The target is a DUF982 domain-containing protein from unclassified Chelativorans, possibly a single domain of it.

Target sequence: MYNPSAKTVLHSVFTGMQIGAWSEPVLIRIGGPGGATDNVDSALEAIQVLVHQWPVHGGALHAEALAICFDVVDGNPDIEAARAAFIAAAEEADILA

Starting nanobody, numbered sequentially along the chain: EVQLVESGGGLVQAGGFLRLSCELRGSIIRYYTVAWFRQAPGKEREFVAGMGIFPGYAEFVKGRFTISRDNAKSTVYLQMSSLKPEDTAIYFCARLDNLLVSSSSDDYDYWGRGTQVTVSS

Predicted structure:
Amino acid sequence: MYNPSAKTVLHSVFTGMQIGAWSEPVLIRIGGPGGATDNVDSALEAIQVLVHQWPVHGGALHAEALAICFDVVDGNPDIEAARAAFIAAAEEADILA
Amino acid sequence: EVQLVESGGGLVQAGGFLRLSCELRGSIIRYYTVAWFRQAPGKEREFVAGMGIFPGYAEFVKGRFTISRDNAKSTVYLQMSSLKPEDTAIYFCARLDNLLVSSSSDDYDYWGRGTQVTVSS
């Protein structure tokens, strides 16, 4: 939760799950076949997954998805392009549900 | 190996300024939040400022401190101005594997050794 002393703490993004929120969740399965699906609802969530939870390193589509999702978080309005890039990266990593 | 290295602390008179630096080694800094906490004797460690995708500041800062990041140098800077004796503390930097700043020290996984800031009246 965010800090109750919020007068000067800039948690500008406690609603940050909504930064770059796209039209429909992308469902991924990092745990592999038989694992639970996880929803990715925004460019910001996608960056978190691409950086800290991704099952493989590298790959052209992984790098491209990171770049586009960062652009959206930086204010680029093409949110659905970021969603498409994330889907392509998830397909490359064989984790699209 | 992840390592955080603070520098820039020292002794300064009230009303003065200092710039603290925190170099993050072993990680790509733009993928993390790097934040400053401080601890005065007999007190708990408290959040000062952090830089993730956006900067965040504790209330007591009130525009006196500015946080910035240089990705090429893998370094976060805390520019401190209008310093007061109550700012005297050991200042630590810490890393969080989340792009959103947190004021909770428990969320940070790696910590520097700290740098002393002493503000005389």
């Amino acid at each position: 939760m965010y800090n109750p002393s919020a007068k000067t703490v800039l948690h500008s993004v406690f609603t940050g799950m909504q930064i770059g929120a796209w039209s429909e969740p992308v469902l991924i399965r990092i745990g592999g076949p038989g694992g639970a699906t996880d929803n990715v609802d925004s460019a910001l969530e996608a960056i978190q997954v691409l950086v800290h939870q991704w099952p493989v390193h590298g790959g052209a589509l992984h790098a491209e998805a990171l770049a586009i999702c960062f652009d959206v978080v930086d204010g680029n309005p093409d949110i659905e392009a970021a969603r498409a890039a994330f889907i392509a990266a998830a397909e490359e990593a064989d984790i699209l549900a | 190996e992840v390592q955080l290295v603070e520098s820039g602390g020292g002794l300064v008179q009230a009303g003065g300024f200092l710039r603290l630096s925190c170099e993050l080694r072993g990680s790509i800094i733009r993928y993390y939040t790097v934040a400053w906490f401080r601890q005065a004797p007999g007190k708990e460690r408290e959040f000062v400022a952090g830089m993730g995708i956006f900067p965040g500041y504790a209330e007591f800062v009130k525009g006196r401190f500015t946080i910035s990041r240089d990705n090429a140098k893998s370094t976060v800077y805390l520019q401190m101005s209008s310093l007061k004796p109550e700012d005297t503390a050991i200042y630590f930097c810490a890393r969080l594997d989340n792009l959103l700043v947190s004021s909770s020290s428990d969320d940070y996984d790696y910590w520097g050794r700290g740098t002393q800031v002493t503000v005389s009246s």

All structures and changes in binding described here are computed, and none has been checked by experiment.

## Variant 1: Y31Q + L99P

The binder's Y31, in CDR1, rests against target V51 and F70, and its backbone hydrogen-bonds to target H52. L99, in CDR3, lies against target L44 and I47. Together the edits are predicted to destabilize the complex severely, and no reliable binding mode emerges. Glutamine is smaller and more polar than tyrosine, while proline restricts the backbone, so either could be responsible.

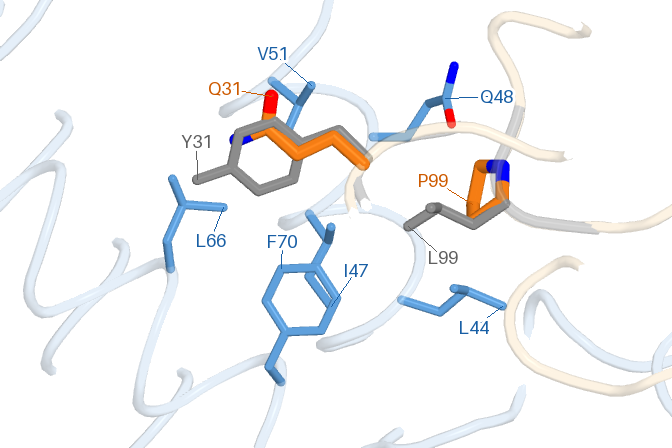
Y31Q + L99P overlaid on the earlier pose near target L44, I47, V51 and F70, with old side chains gray, new ones orange and target residues blue. Dashes in these pictures mark polar contacts in a single prediction; a bond that most other predictions lack is treated as absent in the text.

## Variant 2: Y31Q + E59H

The same edit at binder Y31 is paired with one at E59, a CDR2 residue that only grazes target V9. The modelled interaction gets much weaker, and the binder's placement becomes uncertain. Suspicion falls on the shared Y31Q, though it is not tested alone.

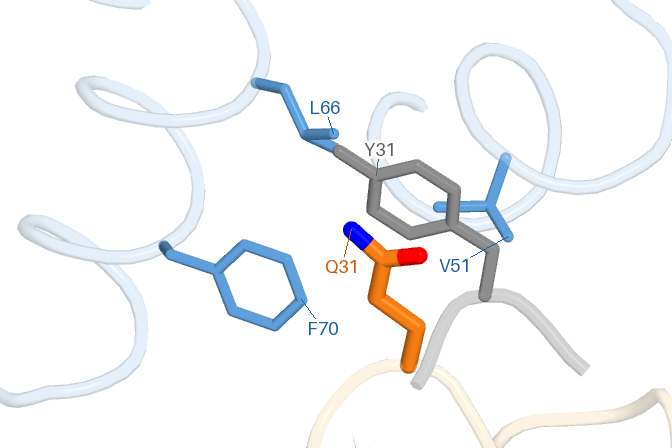
Y31Q with target V51, L66 and F70.

## Variant 3: P55W + E59S

In the binder's CDR2, P55 has no lasting contact with the target, and E59 just brushes target V9. This pair is expected to hurt, and it yields no dependable pose. The old contacts do not explain why, although replacing proline with bulky tryptophan could reshape the loop.

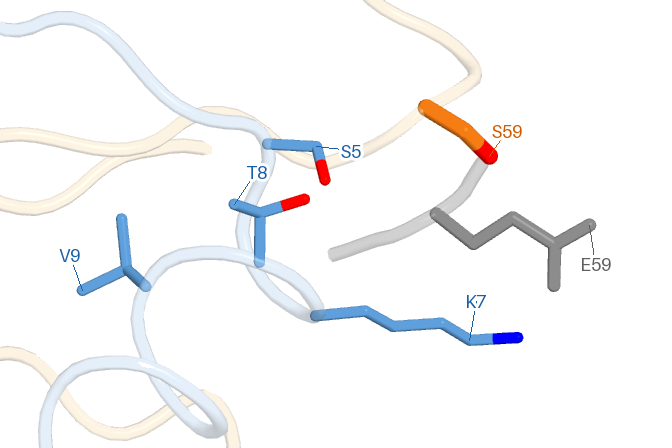
E59S with target S5, K7, T8 and V9.

## Variant 4: Y31L + D97N

Binder Y31 covers target V51 and F70. D97, in CDR3, leans on target H52 and hydrogen-bonds through its backbone to target Q48. The combination is predicted to be highly damaging, with no trustworthy model of the complex. Leucine is hydrophobic but may be a poor substitute for a broad ring, and the lost charge at 97 could also contribute.

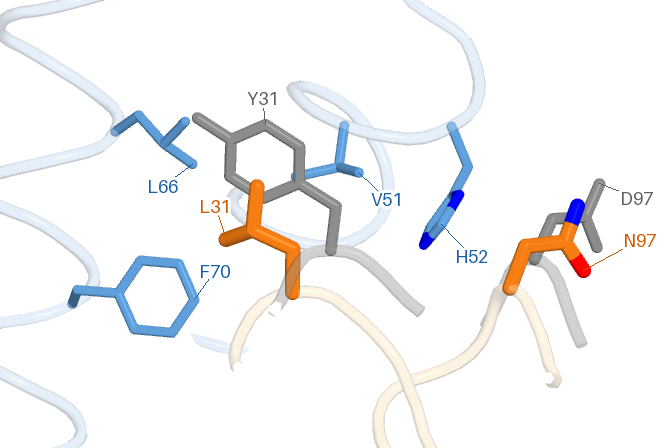
Y31L + D97N with target V51, H52, L66 and F70.

## Variant 5: Y31K + S103K

Lysines replace binder Y31, beside target V51 and F70, and S103, a CDR3 residue in marginal contact with target H11. A large destabilization is predicted, and the binder finds no clear position. Placing a charge against nonpolar side chains is the likelier cause.

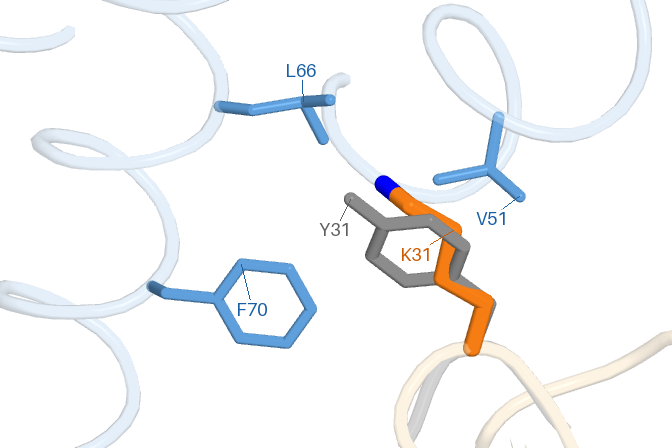
Y31K overlaid on the earlier pose, with target V51, L66 and F70.

## Variant 6: G56F + L99F

The binder's G56, in CDR2, skims target L10, while L99 sits against target L44 and I47. Introducing both phenylalanines is predicted to be harmful and leaves the docking unresolved. The ring may be too bulky at 99, or CDR2 may need the flexibility of glycine.

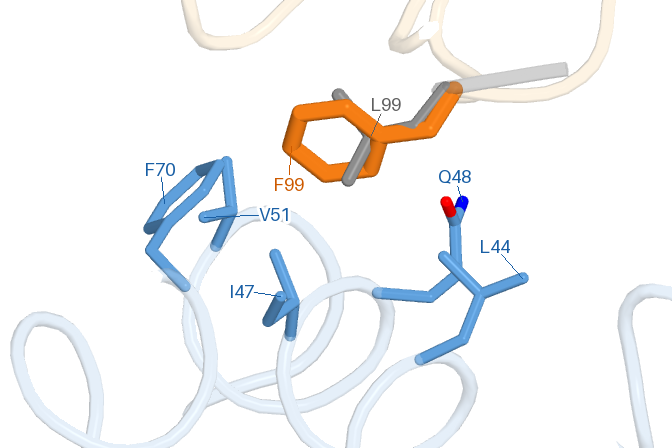
L99F overlaid on the earlier pose, with target L44, I47, Q48, V51 and F70.

## Variant 7: F54R + S103Q

Binder F54, in CDR2, contacts target I19, and S103 lies at the fringe of target H11. The modelled interaction gets stronger, making this the best design so far.

The binder shifts. R54 only brushes target I19 and V73, and Q103 has no persistent partner. Binder I53 gains contact with target L44, while D97 loses its backbone hydrogen bond to target Q48. The benefit may come from the new seating, since neither new side chain explains it directly.

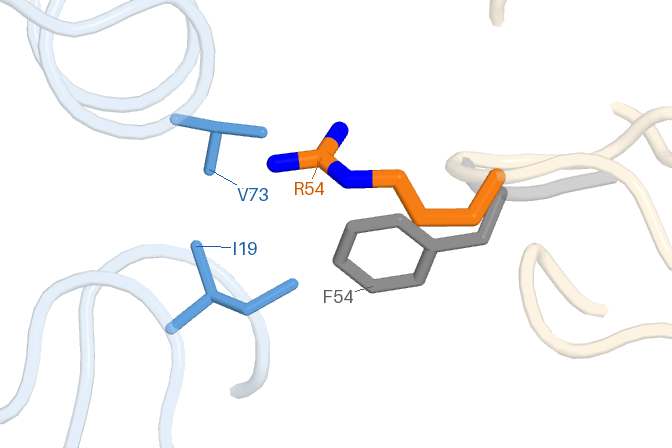
F54R with target I19 and V73, the old binder overlaid on the new pose.

## Variant 8: Y31F + Y32A

In the best design so far, binder Y31 touches target L66 as well as V51 and F70, and its CDR1 neighbour Y32 rests on target H52. These edits are expected to hurt badly, and no convincing pose remains. Phenylalanine keeps the ring at 31, so the loss of the ring at 32 is a plausible cause. A role for the Y31 hydroxyl cannot be excluded.

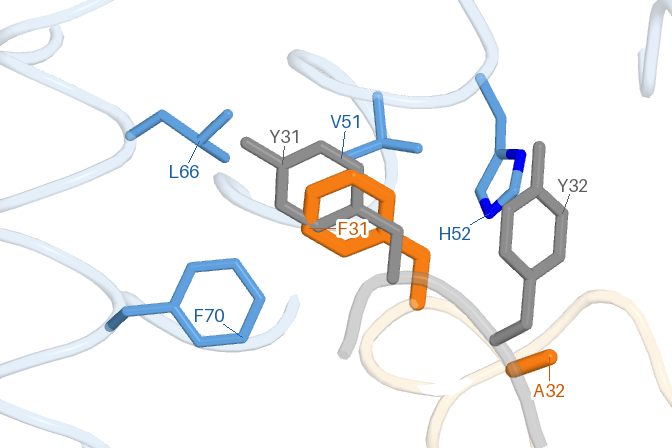
Y31F + Y32A with target V51, H52, L66 and F70.

## Variant 9: Y32K

Only binder Y32, which lies against target H52, changes here. The edit is predicted to be very damaging, leaving the binder's position undefined. A flexible, charged lysine probably cannot reproduce the flat surface that tyrosine offers the histidine.

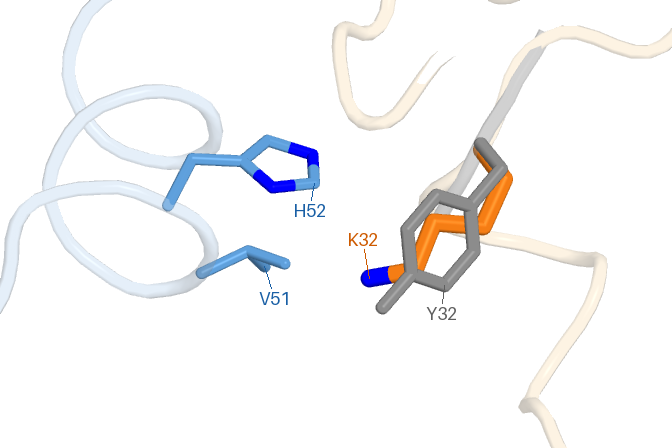
Y32K overlaid on the earlier pose, with target V51 and H52.

## Variant 10: D97Q

Binder D97 now meets target H52 through both packing and a backbone hydrogen bond. Glutamine is predicted to be tolerated, with no clear gain, and is not carried forward. The pose shifts, and Q97 stays against H52 without the hydrogen bond. The negative charge therefore appears dispensable in this design.

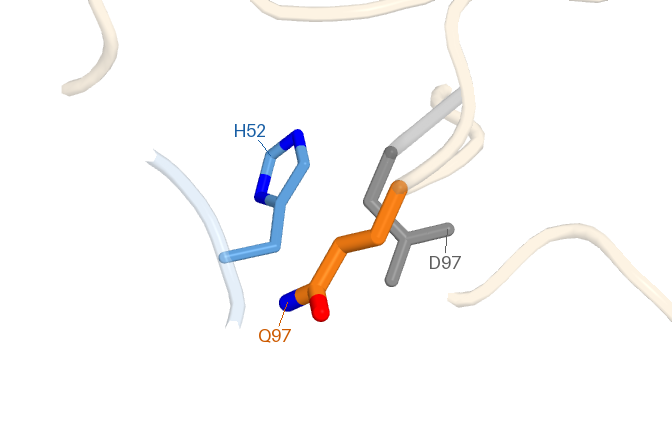
D97Q with target H52.

## Variant 11: Y31R + I53R

Binder Y31 lies on target V51, L66 and F70, and I53, in CDR2, lies on target L44 and V73. The two arginines are predicted to destabilize the complex greatly, and no arrangement can be trusted. Both bring charge to hydrophobic surfaces, where shedding water is probably costly.

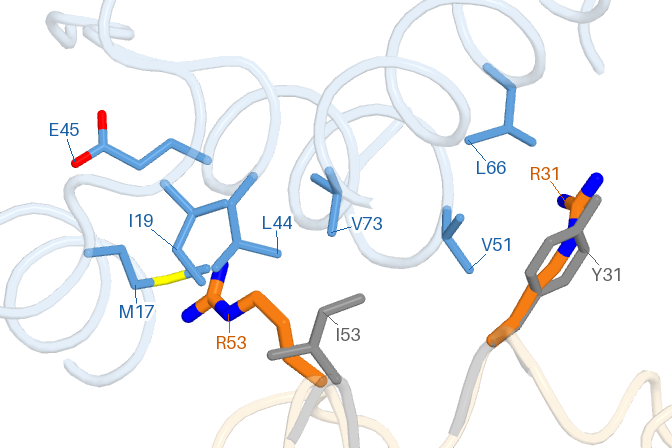
Y31R + I53R overlaid on the earlier pose, with target residues including L44, V51, L66 and V73.

## Variant 12: Y31G

This edit removes the binder side chain that covers target V51, L66 and F70. The modelled interaction becomes far weaker, with no well-defined pose. This isolates the importance of Y31. Glycine could in principle keep the backbone hydrogen bond to target H52, but it offers no side chain for packing and may loosen the loop.

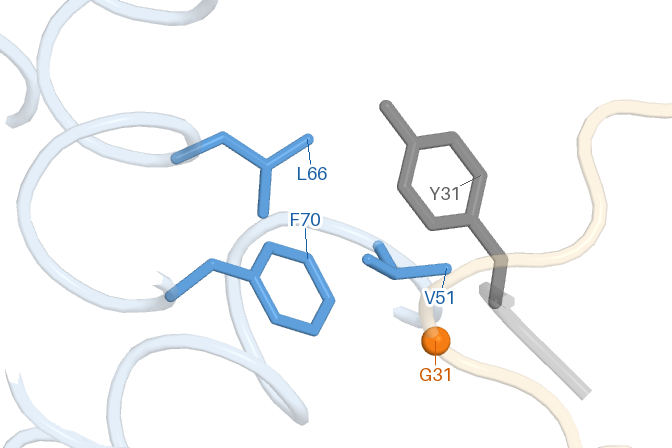
Y31G with target V51, L66 and F70.

## Variant 13: Y31V

A small, branched hydrophobic residue replaces binder Y31 at the same patch of target V51, L66 and F70. It is predicted to be very harmful, and the docking is again uncertain. Hydrophobicity alone seems insufficient, probably because the patch needs the reach and breadth of tyrosine.

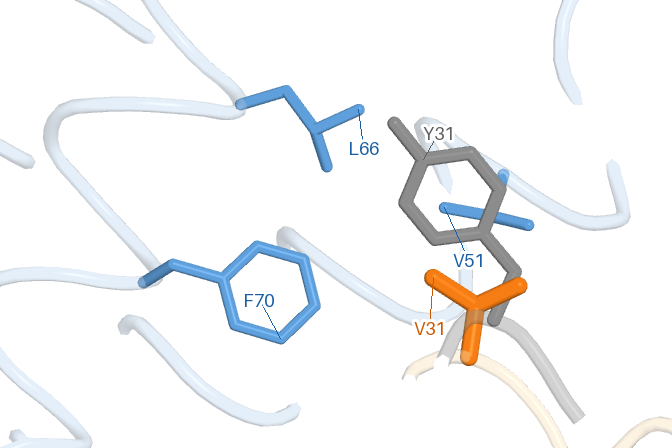
Y31V with target V51, L66 and F70.

## Variant 14: N98R + S102Y

In the binder's CDR3, N98 lightly touches target Q48 and H52, and S102 has no consistent contact. The pair is predicted to be advantageous and joins F54R + S103Q in the best design so far.

The pose moves, Y102 settles against target L10, and binder D97 regains its backbone hydrogen bond to target Q48. R98 remains as peripheral as the asparagine was. A ring covering the leucine is a reasonable explanation, but the two edits are not tested separately.

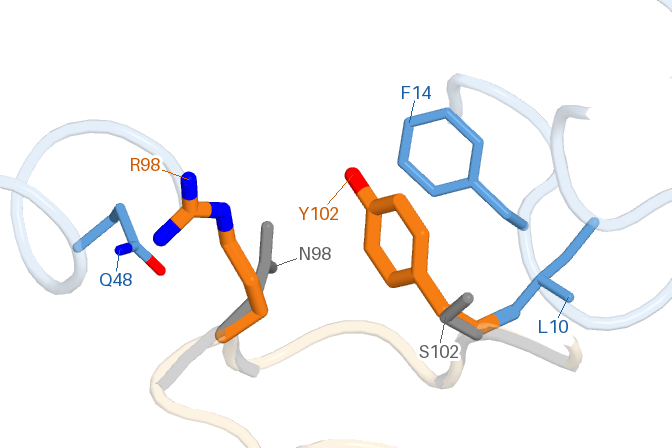
N98R + S102Y with target L10, F14 and Q48, the old binder overlaid on the new pose.

## Variant 15: L100W

Binder L100, in CDR3, contacts target L44. Tryptophan here is predicted to stabilize the complex, and this variant becomes the best design so far.

W100 keeps the L44 contact, extends to target M17, E45 and Q48, and hydrogen-bonds to the M17 backbone. Binder R54 also comes to rest on target M17, and binder V101 on target F14. The indole probably suits this site because it is large enough to bridge a target helix and loop and carries a hydrogen-bond donor that leucine's side chain lacks.

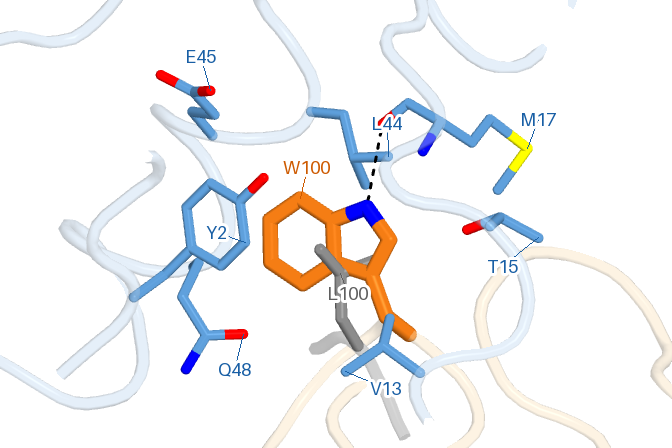
L100W with target residues including M17, L44, E45 and Q48.

## Variant 16: Y31K + Y57I

Binder Y31 still sits on target V51 and F70, while Y57, in CDR2, makes glancing contact with target F14. The edits are expected to hurt greatly, and no credible pose is found. Y57I may contribute, but the result fits the earlier losses at 31 and suggests that the revised CDR3 cannot compensate.

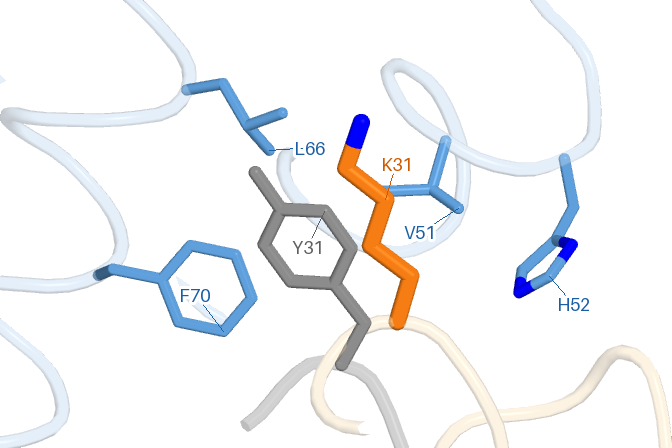
Y31K with target V51, H52, L66 and F70.

## Variant 17: R54V + S104T

Binder R54 now lies along target M17 and I19 and hydrogen-bonds to the backbone of target V73. S104, in CDR3, grazes target S12. The modelled interaction gets weaker, so neither edit is kept.

V54 only skims target T15, G16 and I19, and binder W100 loses its hydrogen bond to the target M17 backbone. T104 touches S12 as lightly as serine did. The likelier cause is thus the shorter side chain at 54, which lacks arginine's reach and polar tip.

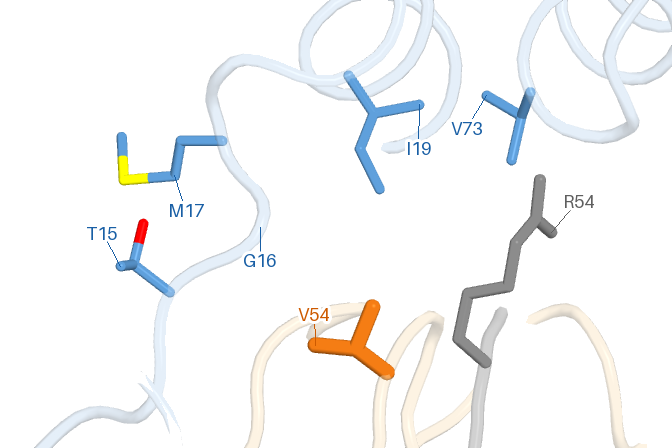
R54V with target T15, G16, M17, I19 and V73.

## The resulting design

The best design overall is variant 15, carrying F54R + N98R + L100W + S102Y + S103Q. It is predicted to bind far better than the starting nanobody, and its interface is modelled with confidence.

Final sequence: EVQLVESGGGLVQAGGFLRLSCELRGSIIRYYTVAWFRQAPGKEREFVAGMGIRPGYAEFVKGRFTISRDNAKSTVYLQMSSLKPEDTAIYFCARLDRLWVYQSSDDYDYWGRGTQVTVSS

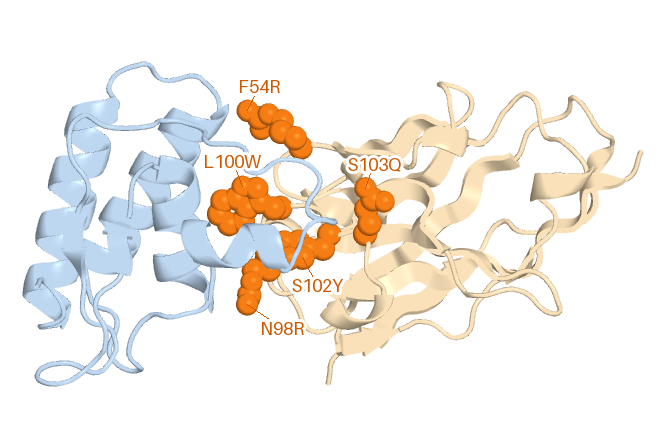
The whole final complex, with the target pale blue, the binder pale orange and side chains that differ from the start as orange spheres.

On the target's helices, the predictions favor keeping binder Y31 against V51 and F70, and Y32 against H52. Binder I53 and L99 supply aliphatic packing around target L44, I47 and V73, though neither is varied alone. Binder position 97 accepts aspartate or glutamine beside target H52.

Toward the target's loop, they favor large side chains: tryptophan at 100 bridging target M17 and L44 and, less certainly, arginine at 54 reaching the target V73 backbone and tyrosine at 102 on target L10 and V13. Binder V101 and Q103 form backbone-to-backbone hydrogen bonds with target F14 and S12, respectively, and the binder's framework F47 also rests on F14.

Above all, the predictions argue against replacing either CDR1 tyrosine with a small or charged residue. The paired edits also caution against charge at 53, proline or phenylalanine at 99, a short side chain at 54 and bulky rings at 55 or 56.